# Nanobody mutations at a strand-and-loop site on a Planctomycetia protein

A helix-borne tryptophan marked the site, a surface otherwise built from strands and loops. The target was a gamma-butyrobetaine hydroxylase-like N-terminal domain-containing protein from Planctomycetia, and the binder was a nanobody. All structures and binding effects described here were computed, not measured.

Target sequence: MALSLDRIEGTTMTPSAINRHDDIKQLQVVWPDGLDVMVSYRQVRLECHCAHCVDEWTGKPLLDPDTVPLDVAIEKLELRGNYAIKISWTDGHDTGLYTWTRLAEITRNDDSSTI

Starting nanobody: QVQLVESGGGPVEAGGSLRLSCAASGRTDYILEMAWFRQAPGKEREFLSVLDWGDGSTSIADSVKGRFTMSRDPAKITVYLQMNGLKPEDTAVYYCAADSFKLSSDGGTIKRYWDWGQGTQVTVSS

The predicted pose of the binder on its target:
């Protein structure tokens, strides 16, 4: 079925699908241009930009990576309207809101972590 | 799910105008965009216009640019297709579609998918 060309070709893309793979602790993000990315739960957790993880005034990281368990997993995945997902993590962190722009930054711009 | 109901089609003389409406109901809070397509007899379905539900911006296919305009009433969750300068080659069934998210019942999957209306016939006589 034909997709909106503006949404596919714009600076911000909206995912076609997001799937939990709890057995391997990876989040799959599928994009309309065909890109299909698996990102570890720990990486997504470390890249949270909520006010508890990043200082809202200075932009400096507040999250100490050593406090995030190696086996951190998703407890709950929720839609927030049509613009974001919210992830509640097994480490008790539940303020993680990921807009489609943020998911694109995590999945489309970090080639060093996906080899 | 999103349900879509088109209205406003019918016969019209060449050079005339029609305004199509499409009302959405159901999980409309997950709608990302709404679109108009048409299908003439023996032809493939043709994209006409899309409206981004977030900011109301529209894109119009080149084949109808200058004659067709898409708009919305967000309070009614309704989109419109204003069709001016109609020609016999505009004769087709016109379809409304909505692109929205669905979260699976187990909370493990979010997917985009299109819902479609039943269509409304537009017939342009010479």
């Amino acid at each position: 079925m034909a997709l909106s060309l503006d949404r596919i070709e714009g600076t911000t893309m909206t995912p076609s699908a997001i799937n939990r793979h709890d057995d391997i602790k990876q989040l799959q993000v599928v994009w309309p241009d065909g890109l299909d990315v698996m990102v570890s739960y720990r990486q997504v957790r470390l890249e949270c930009h909520c006010a508890h993880c990043v200082d809202e005034w200075t932009g400096k990281p507040l999250l100490d990576p050593d406090t995030v368990p190696l086996d951190v997993a998703i407890e709950k995945l929720e839609l927030r309207g049509n613009y974001a997902i919210k992830i509640s993590w097994t480490d008790g962190h539940d303020t993680g809101l990921y807009t489609w722009t943020r998911l694109a930054e995590i999945t489309r711009n970090d080639d060093s972590s996906t080899i | 799910q999103v349900q879509l109901v088109e209205s406003g089609g019918g016969p019209v003389e060449a050079g005339g105008s029609l305004r199509l409406s499409c009302a959405a109901s159901g999980r409309t809070d997950y709608i990302l965009e709404m679109a108009w397509f048409r299908q003439a007899p023996g032809k493939e379905r043709e994209f006409l216009s899309v409206l981004d539900w977030g900011d109301g911006s529209t894109s119009i296919a080149d084949s109808v640019k200058g004659r067709f305009t898409m708009s919305r009433d967000p309070a009614k969750i309704t989109v419109y297709l204003q069709m001016n300068g109609l020609k016999p080659e505009d004769t087709a069934v016109y379809y409304c579609a909505a692109d929205s998210f669905k979260l699976s019942s187990d909370g493990g999957t979010i997917k985009r998918y299109w819902d479609w209306g039943q269509g409304t016939q537009v017939t342009v006589s010479s």

Numbering was sequential along each chain, without an antibody scheme. Each round mutated the best nanobody so far, called the reference. Target residues are identified as such, and all others belong to the binder.

## Round 1

Per the model, binding after p.Glu33Asp + p.Leu103Ser moved downward. Glu33 in CDR1 had grazed target Arg7, whereas the shorter aspartate made no stable contact. Leu103 in CDR3 had brushed target Leu77 and Leu79, and serine brushed only Leu79. Either shortening could have been responsible.

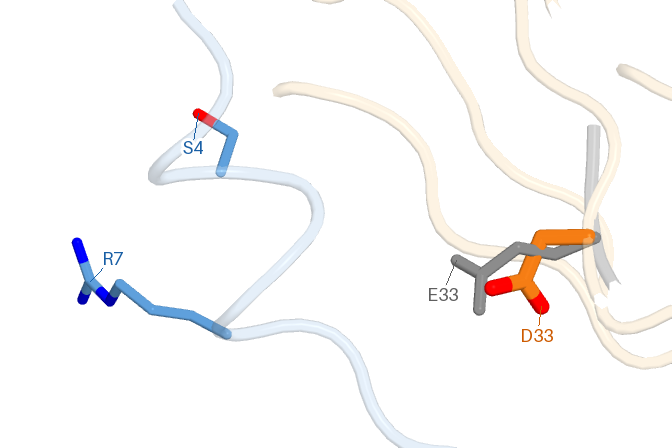
Close-up of p.Glu33Asp with target Ser4 and Arg7, showing the old side chain in gray, the new in orange and target residues in blue. These views use one predicted model apiece and draw its polar contacts as dashes; the text goes by what most predictions agree on, which may be fewer bonds.

## Round 2

With p.Phe101Glu + p.Arg112Tyr, predicted recognition deteriorated sharply, and no reliable complex emerged. In CDR3, Phe101 had rested against target Thr14, Leu79, Asn82 and Trp100. Arg112 had lain along target Thr14, Pro15 and Ser16, hydrogen-bonding to that stretch of backbone. The two effects were inseparable here.

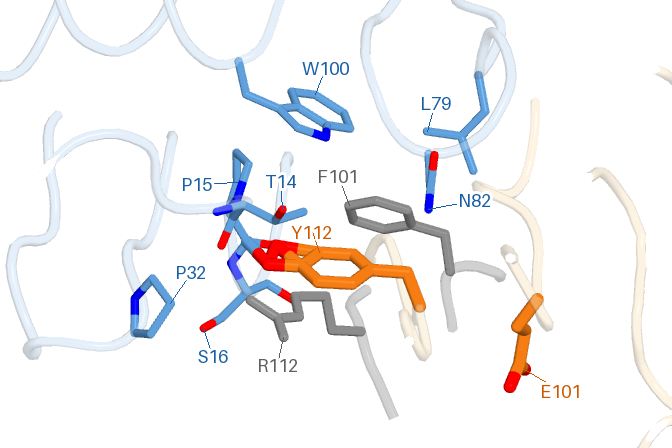
Close-up of p.Phe101Glu + p.Arg112Tyr with target Thr14, Ser16, Leu79 and Trp100.

## Round 3

For modelled binding, p.Ile31Val + p.Leu103Asp was harmful. Val31 preserved the CDR1 backbone hydrogen bond to target Asn82, while Asp103 lost touch with target Leu77 and Leu79. A carboxylate probably suited those leucines poorly, although it was not tested alone.

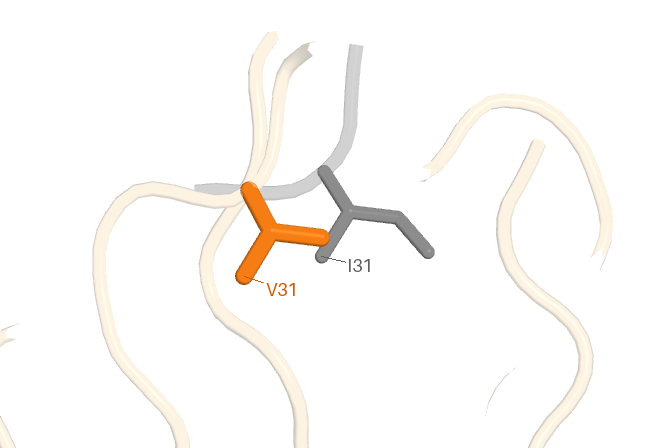
Close-up of p.Ile31Val, with no target residue near enough to be drawn.

## Round 4

Against the reference, predicted binding of p.Asp29Asn + p.Gly107Val was judged far worse. Asp29 in CDR1 had skimmed target Gly81 and Asn82, and Gly107 in CDR3 had skimmed target Arg20 and Leu77. Such light contacts did not explain why the variant could not be placed reliably.

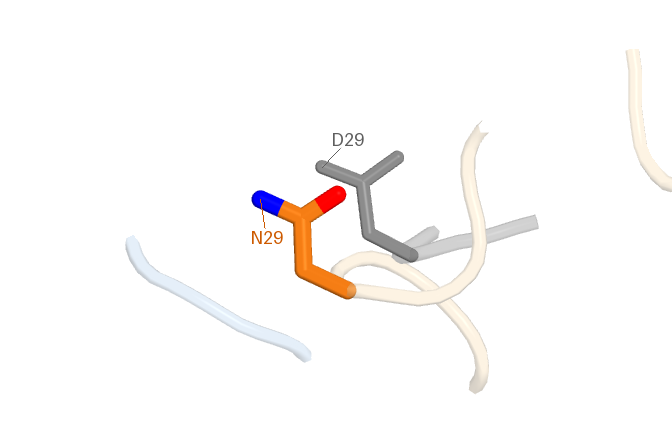
Close-up of p.Asp29Asn, with no target residue near enough to be drawn.

## Round 5

Grafting p.Arg112Ser onto the reference greatly loosened its predicted grip and left the binding mode uncertain. Serine presumably lacked the length to lie along target Thr14 to Ser16 while donating a hydrogen bond to the Thr14 backbone, as arginine had.

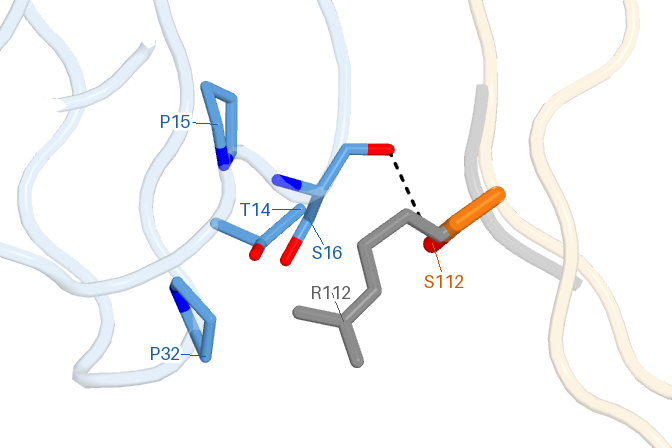
Close-up of p.Arg112Ser with target Thr14, Pro15 and Ser16.

## Round 6

The p.Phe101Asn variant was predicted to bind much worse, with no dependable orientation. A small polar amide was probably a poor substitute for the ring that had covered the hydrophobic surface of target Leu79 and Trp100.

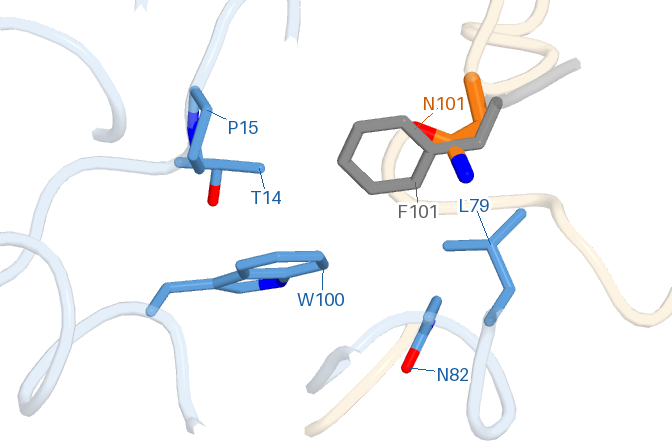
Close-up of p.Phe101Asn, laid onto the earlier design's pose, with target Thr14, Leu79 and Trp100.

## Round 7

Modelled binding after p.Phe101Leu + p.Ile110Arg fell steeply, and no credible complex was obtained. Ile110 in CDR3 had paired its backbone with target Ile18 and leaned on target Leu77 and Leu79. Introducing charge there, removing the ring at 101, or both could have disrupted the hydrophobic contact.

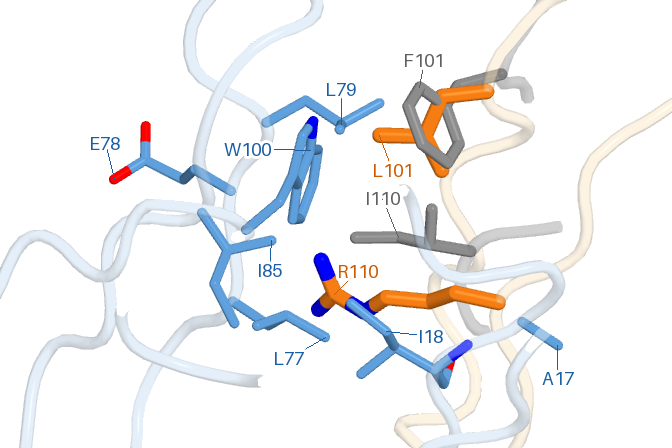
Close-up of p.Phe101Leu + p.Ile110Arg, laid onto the earlier design's pose, with target Ile18, Leu77, Leu79 and Trp100.

## Round 8

With p.Gly107Asn + p.Gly108Gln, predicted recognition improved, and the variant became the reference. Where glycine had made only glancing contact, Asn107 hydrogen-bonded to target Arg20 and the target Leu77 backbone, and nestled against target Lys76 and Leu77. Gln108 kept the backbone pairing with target Arg20 and added side-chain packing. Phe101 also reached target Pro15, and Leu103 settled onto target Leu77 and Leu79. The neutral amides appeared to suit this polar edge, though their contributions were not separated.

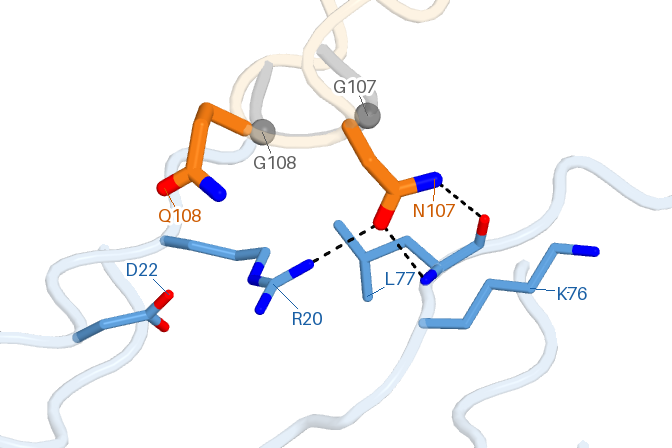
Close-up of p.Gly107Asn + p.Gly108Gln with target Arg20, Lys76 and Leu77.

## Round 9

For predicted binding, p.Ile110Leu was inconsequential, and isoleucine was retained. Leucine kept the backbone bond to target Ile18 and the contact with target Leu79, and added packing against Ile18. Losses elsewhere, including the Thr109 hydrogen bond to target Asn19, may have offset that gain.

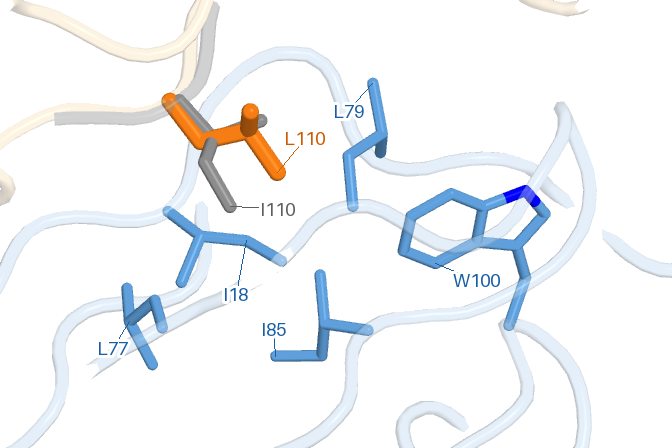
Close-up of p.Ile110Leu with target Ile18, Leu77 and Leu79.

## Round 10

Computed binding of p.Asp99Tyr + p.Asn107Trp + p.Ile110Phe was judged far worse, and its placement was unreliable. Asp99 in CDR3 had made no lasting contact, but Asn107 had supplied hydrogen bonds and Ile110 had adjoined target Leu79. The aromatic rings may have crowded the interface, but none could be singled out.

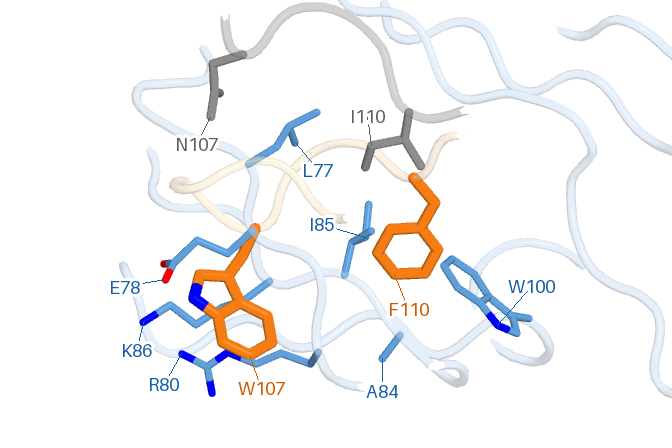
Close-up of p.Asn107Trp + p.Ile110Phe, laid onto the earlier design's pose, with target Leu77, Glu78, Ile85 and Trp100.

## Round 11

Grafting p.Leu32Ile + p.Leu51Phe + p.Asp52Arg onto the reference improved its modelled grip, and all three were carried forward. Ile32 in CDR1 kept contact with target Thr14 but not Asn82. In CDR2, position 51 stayed clear of the target, while Arg52 grazed target Gly10 as well as the Thr11 that aspartate had brushed. Arg112 regained its hydrogen bond to the target Thr14 backbone, and Phe101 lost target Pro15. These small shifts did not clearly explain the gain.

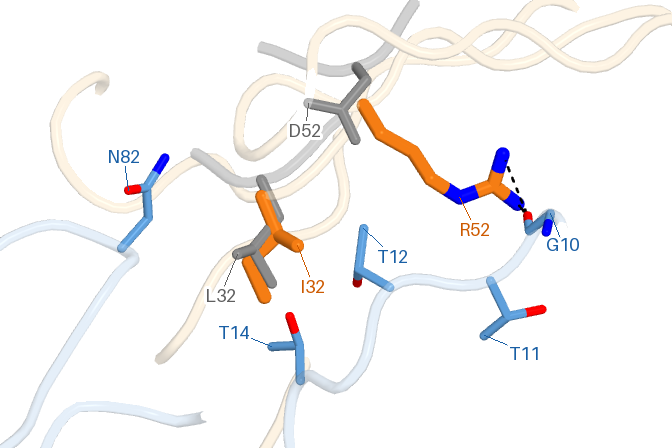
Close-up of p.Leu32Ile + p.Asp52Arg with target Gly10, Thr11, Thr14 and Asn82.

## Round 12

The p.Ile32Ser + p.Thr109Val variant was predicted to bind worse. Ser32 traded packing against target Thr14 for a hydrogen bond to the target Asn82 backbone. Val109 in CDR3 still touched target Asn19 but lacked threonine's hydrogen-bonding hydroxyl. Asp29 and Tyr30 also lost contacts with target Asn82 and Gly81, respectively. A new bond from Glu33 to target Thr14 apparently did not compensate.

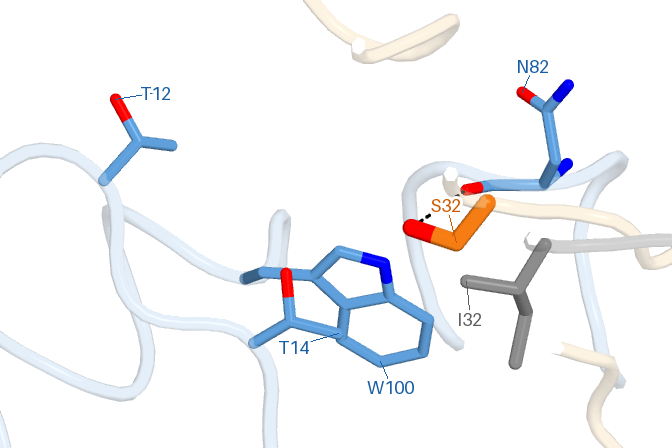
Close-up of p.Ile32Ser with target Thr12, Thr14 and Asn82.

## Round 13

Per the model, binding after p.Asn107Trp declined. Tryptophan kept only the backbone hydrogen bond to target Arg20, giving up asparagine's side-chain bonds and its packing against target Lys76 and Leu77. This suggested that a compact polar group mattered more here than bulk.

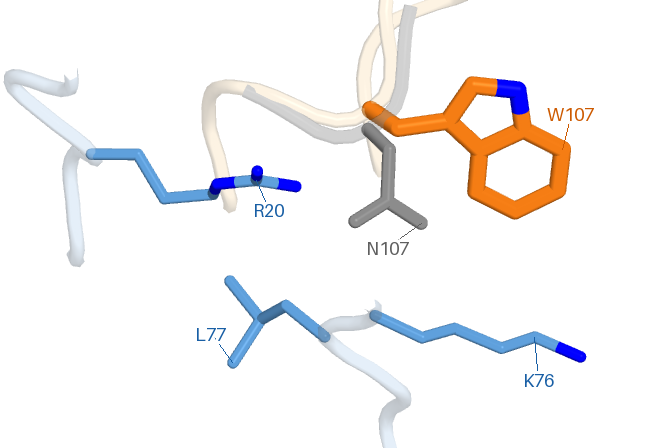
Close-up of p.Asn107Trp with target Arg20, Lys76 and Leu77.

## Round 14

With p.Asp29Asn + p.Arg112Tyr, predicted recognition deteriorated. Asn29 preserved the backbone pairing with target Asn82. Tyr112 still lay against target Ser16 but lost the hydrogen bonds to the target Thr14 and Ser16 backbone, making it the likelier cause.

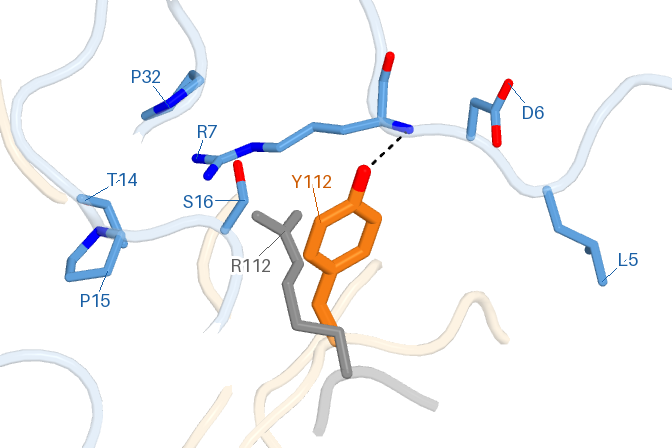
Close-up of p.Arg112Tyr with target Thr14, Pro15 and Ser16.

## Round 15

For modelled binding, p.Glu33His was beneficial, and it entered the reference. Neither side chain held a stable target contact, so the contacts offered no explanation.

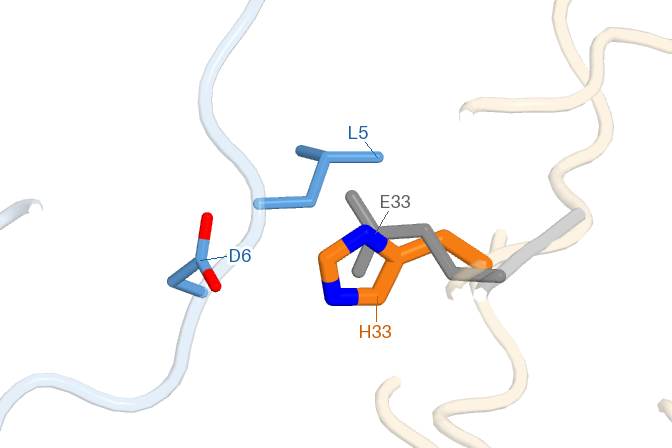
Close-up of p.Glu33His with target Leu5 and Asp6.

## Round 16

Predicted binding of p.Asp106Asn was judged roughly equivalent, and the reference stood. This CDR3 position made no persistent contact with or without its charge. Elsewhere, His33 gained a hydrogen bond to the target Ile8 backbone, and Leu103 lost target Leu77.

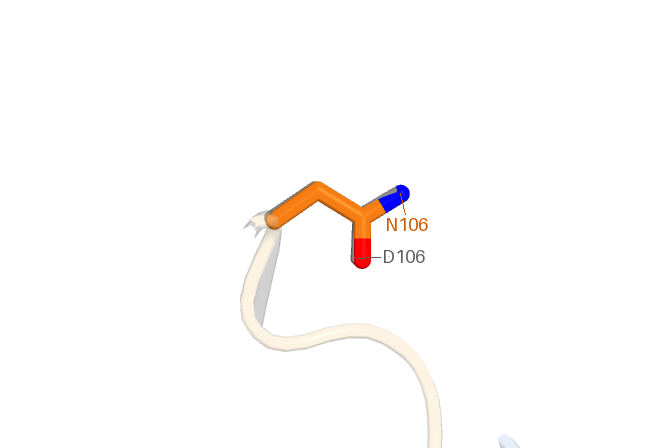
Close-up of p.Asp106Asn, with no target residue near enough to be drawn.

## Round 17

Grafting p.Tyr30Trp + p.Arg112His onto the reference loosened its predicted grip. Trp30 in CDR1 covered target Leu79 and Gly81 as tyrosine had. His112 hydrogen-bonded to the backbone of target Pro15 instead of Thr14 and no longer packed against Pro15. Its shorter reach was a plausible but unisolated cause.

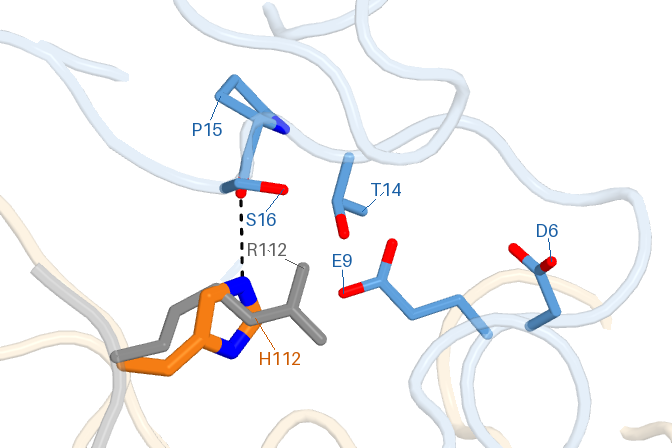
Close-up of p.Arg112His with target Thr14, Pro15 and Ser16.

## Round 18

The p.Arg112Tyr variant was predicted to bind far worse. Tyrosine touched target Ser16 and paired with its backbone, but lost the target Thr14 hydrogen bond and Pro15 packing. Asp29 and Tyr30 again lost target Asn82 and Gly81. Like serine and histidine, tyrosine seemed unable to reproduce arginine's long, flexible reach.

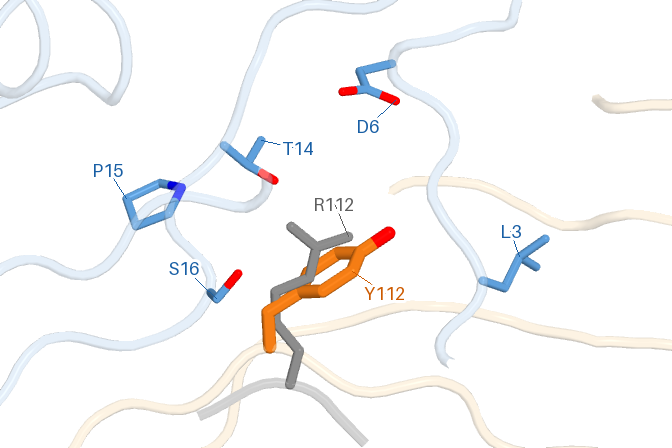
Close-up of p.Arg112Tyr with target Thr14, Pro15 and Ser16.

## Final design and target preferences

The best design came from round 15 and carried p.Leu32Ile + p.Glu33His + p.Leu51Phe + p.Asp52Arg + p.Gly107Asn + p.Gly108Gln. Its predicted binding was far better than that of the starting nanobody, with a confidently modelled interface.

Final nanobody: QVQLVESGGGPVEAGGSLRLSCAASGRTDYIIHMAWFRQAPGKEREFLSVFRWGDGSTSIADSVKGRFTMSRDPAKITVYLQMNGLKPEDTAVYYCAADSFKLSSDNQTIKRYWDWGQGTQVTVSS

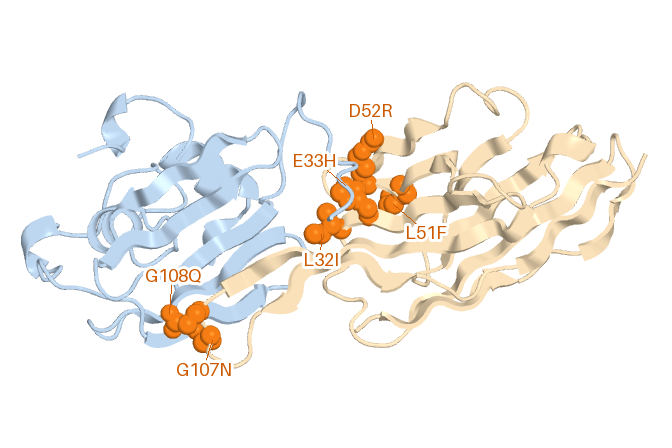
The whole final complex, with the target in pale blue, the binder in pale orange and side chains differing from the start as orange spheres.

The predictions favored a hydrophobic CDR3 center: phenylalanine at 101 against target Leu79 and Trp100, leucine at 103 against target Leu77 and Leu79, and isoleucine or leucine at 110. Around it, they favored arginine at 112 for the target Thr14 backbone, and asparagine at 107, introduced with glutamine at 108, beside target Arg20. Backbone pairing with target Ile18, Arg20 and Asn82 accompanied these contacts. Threonine at 109 and an aliphatic residue at 32 had weaker support, having been replaced only in combinations. Histidine at 33 helped for reasons that remained unclear.

The predictions most clearly disfavored asparagine at 101, tryptophan at 107, and serine or tyrosine at 112. Variants with charged or small polar residues at 101, 103 or 110 all fared worse, although most also carried another mutation.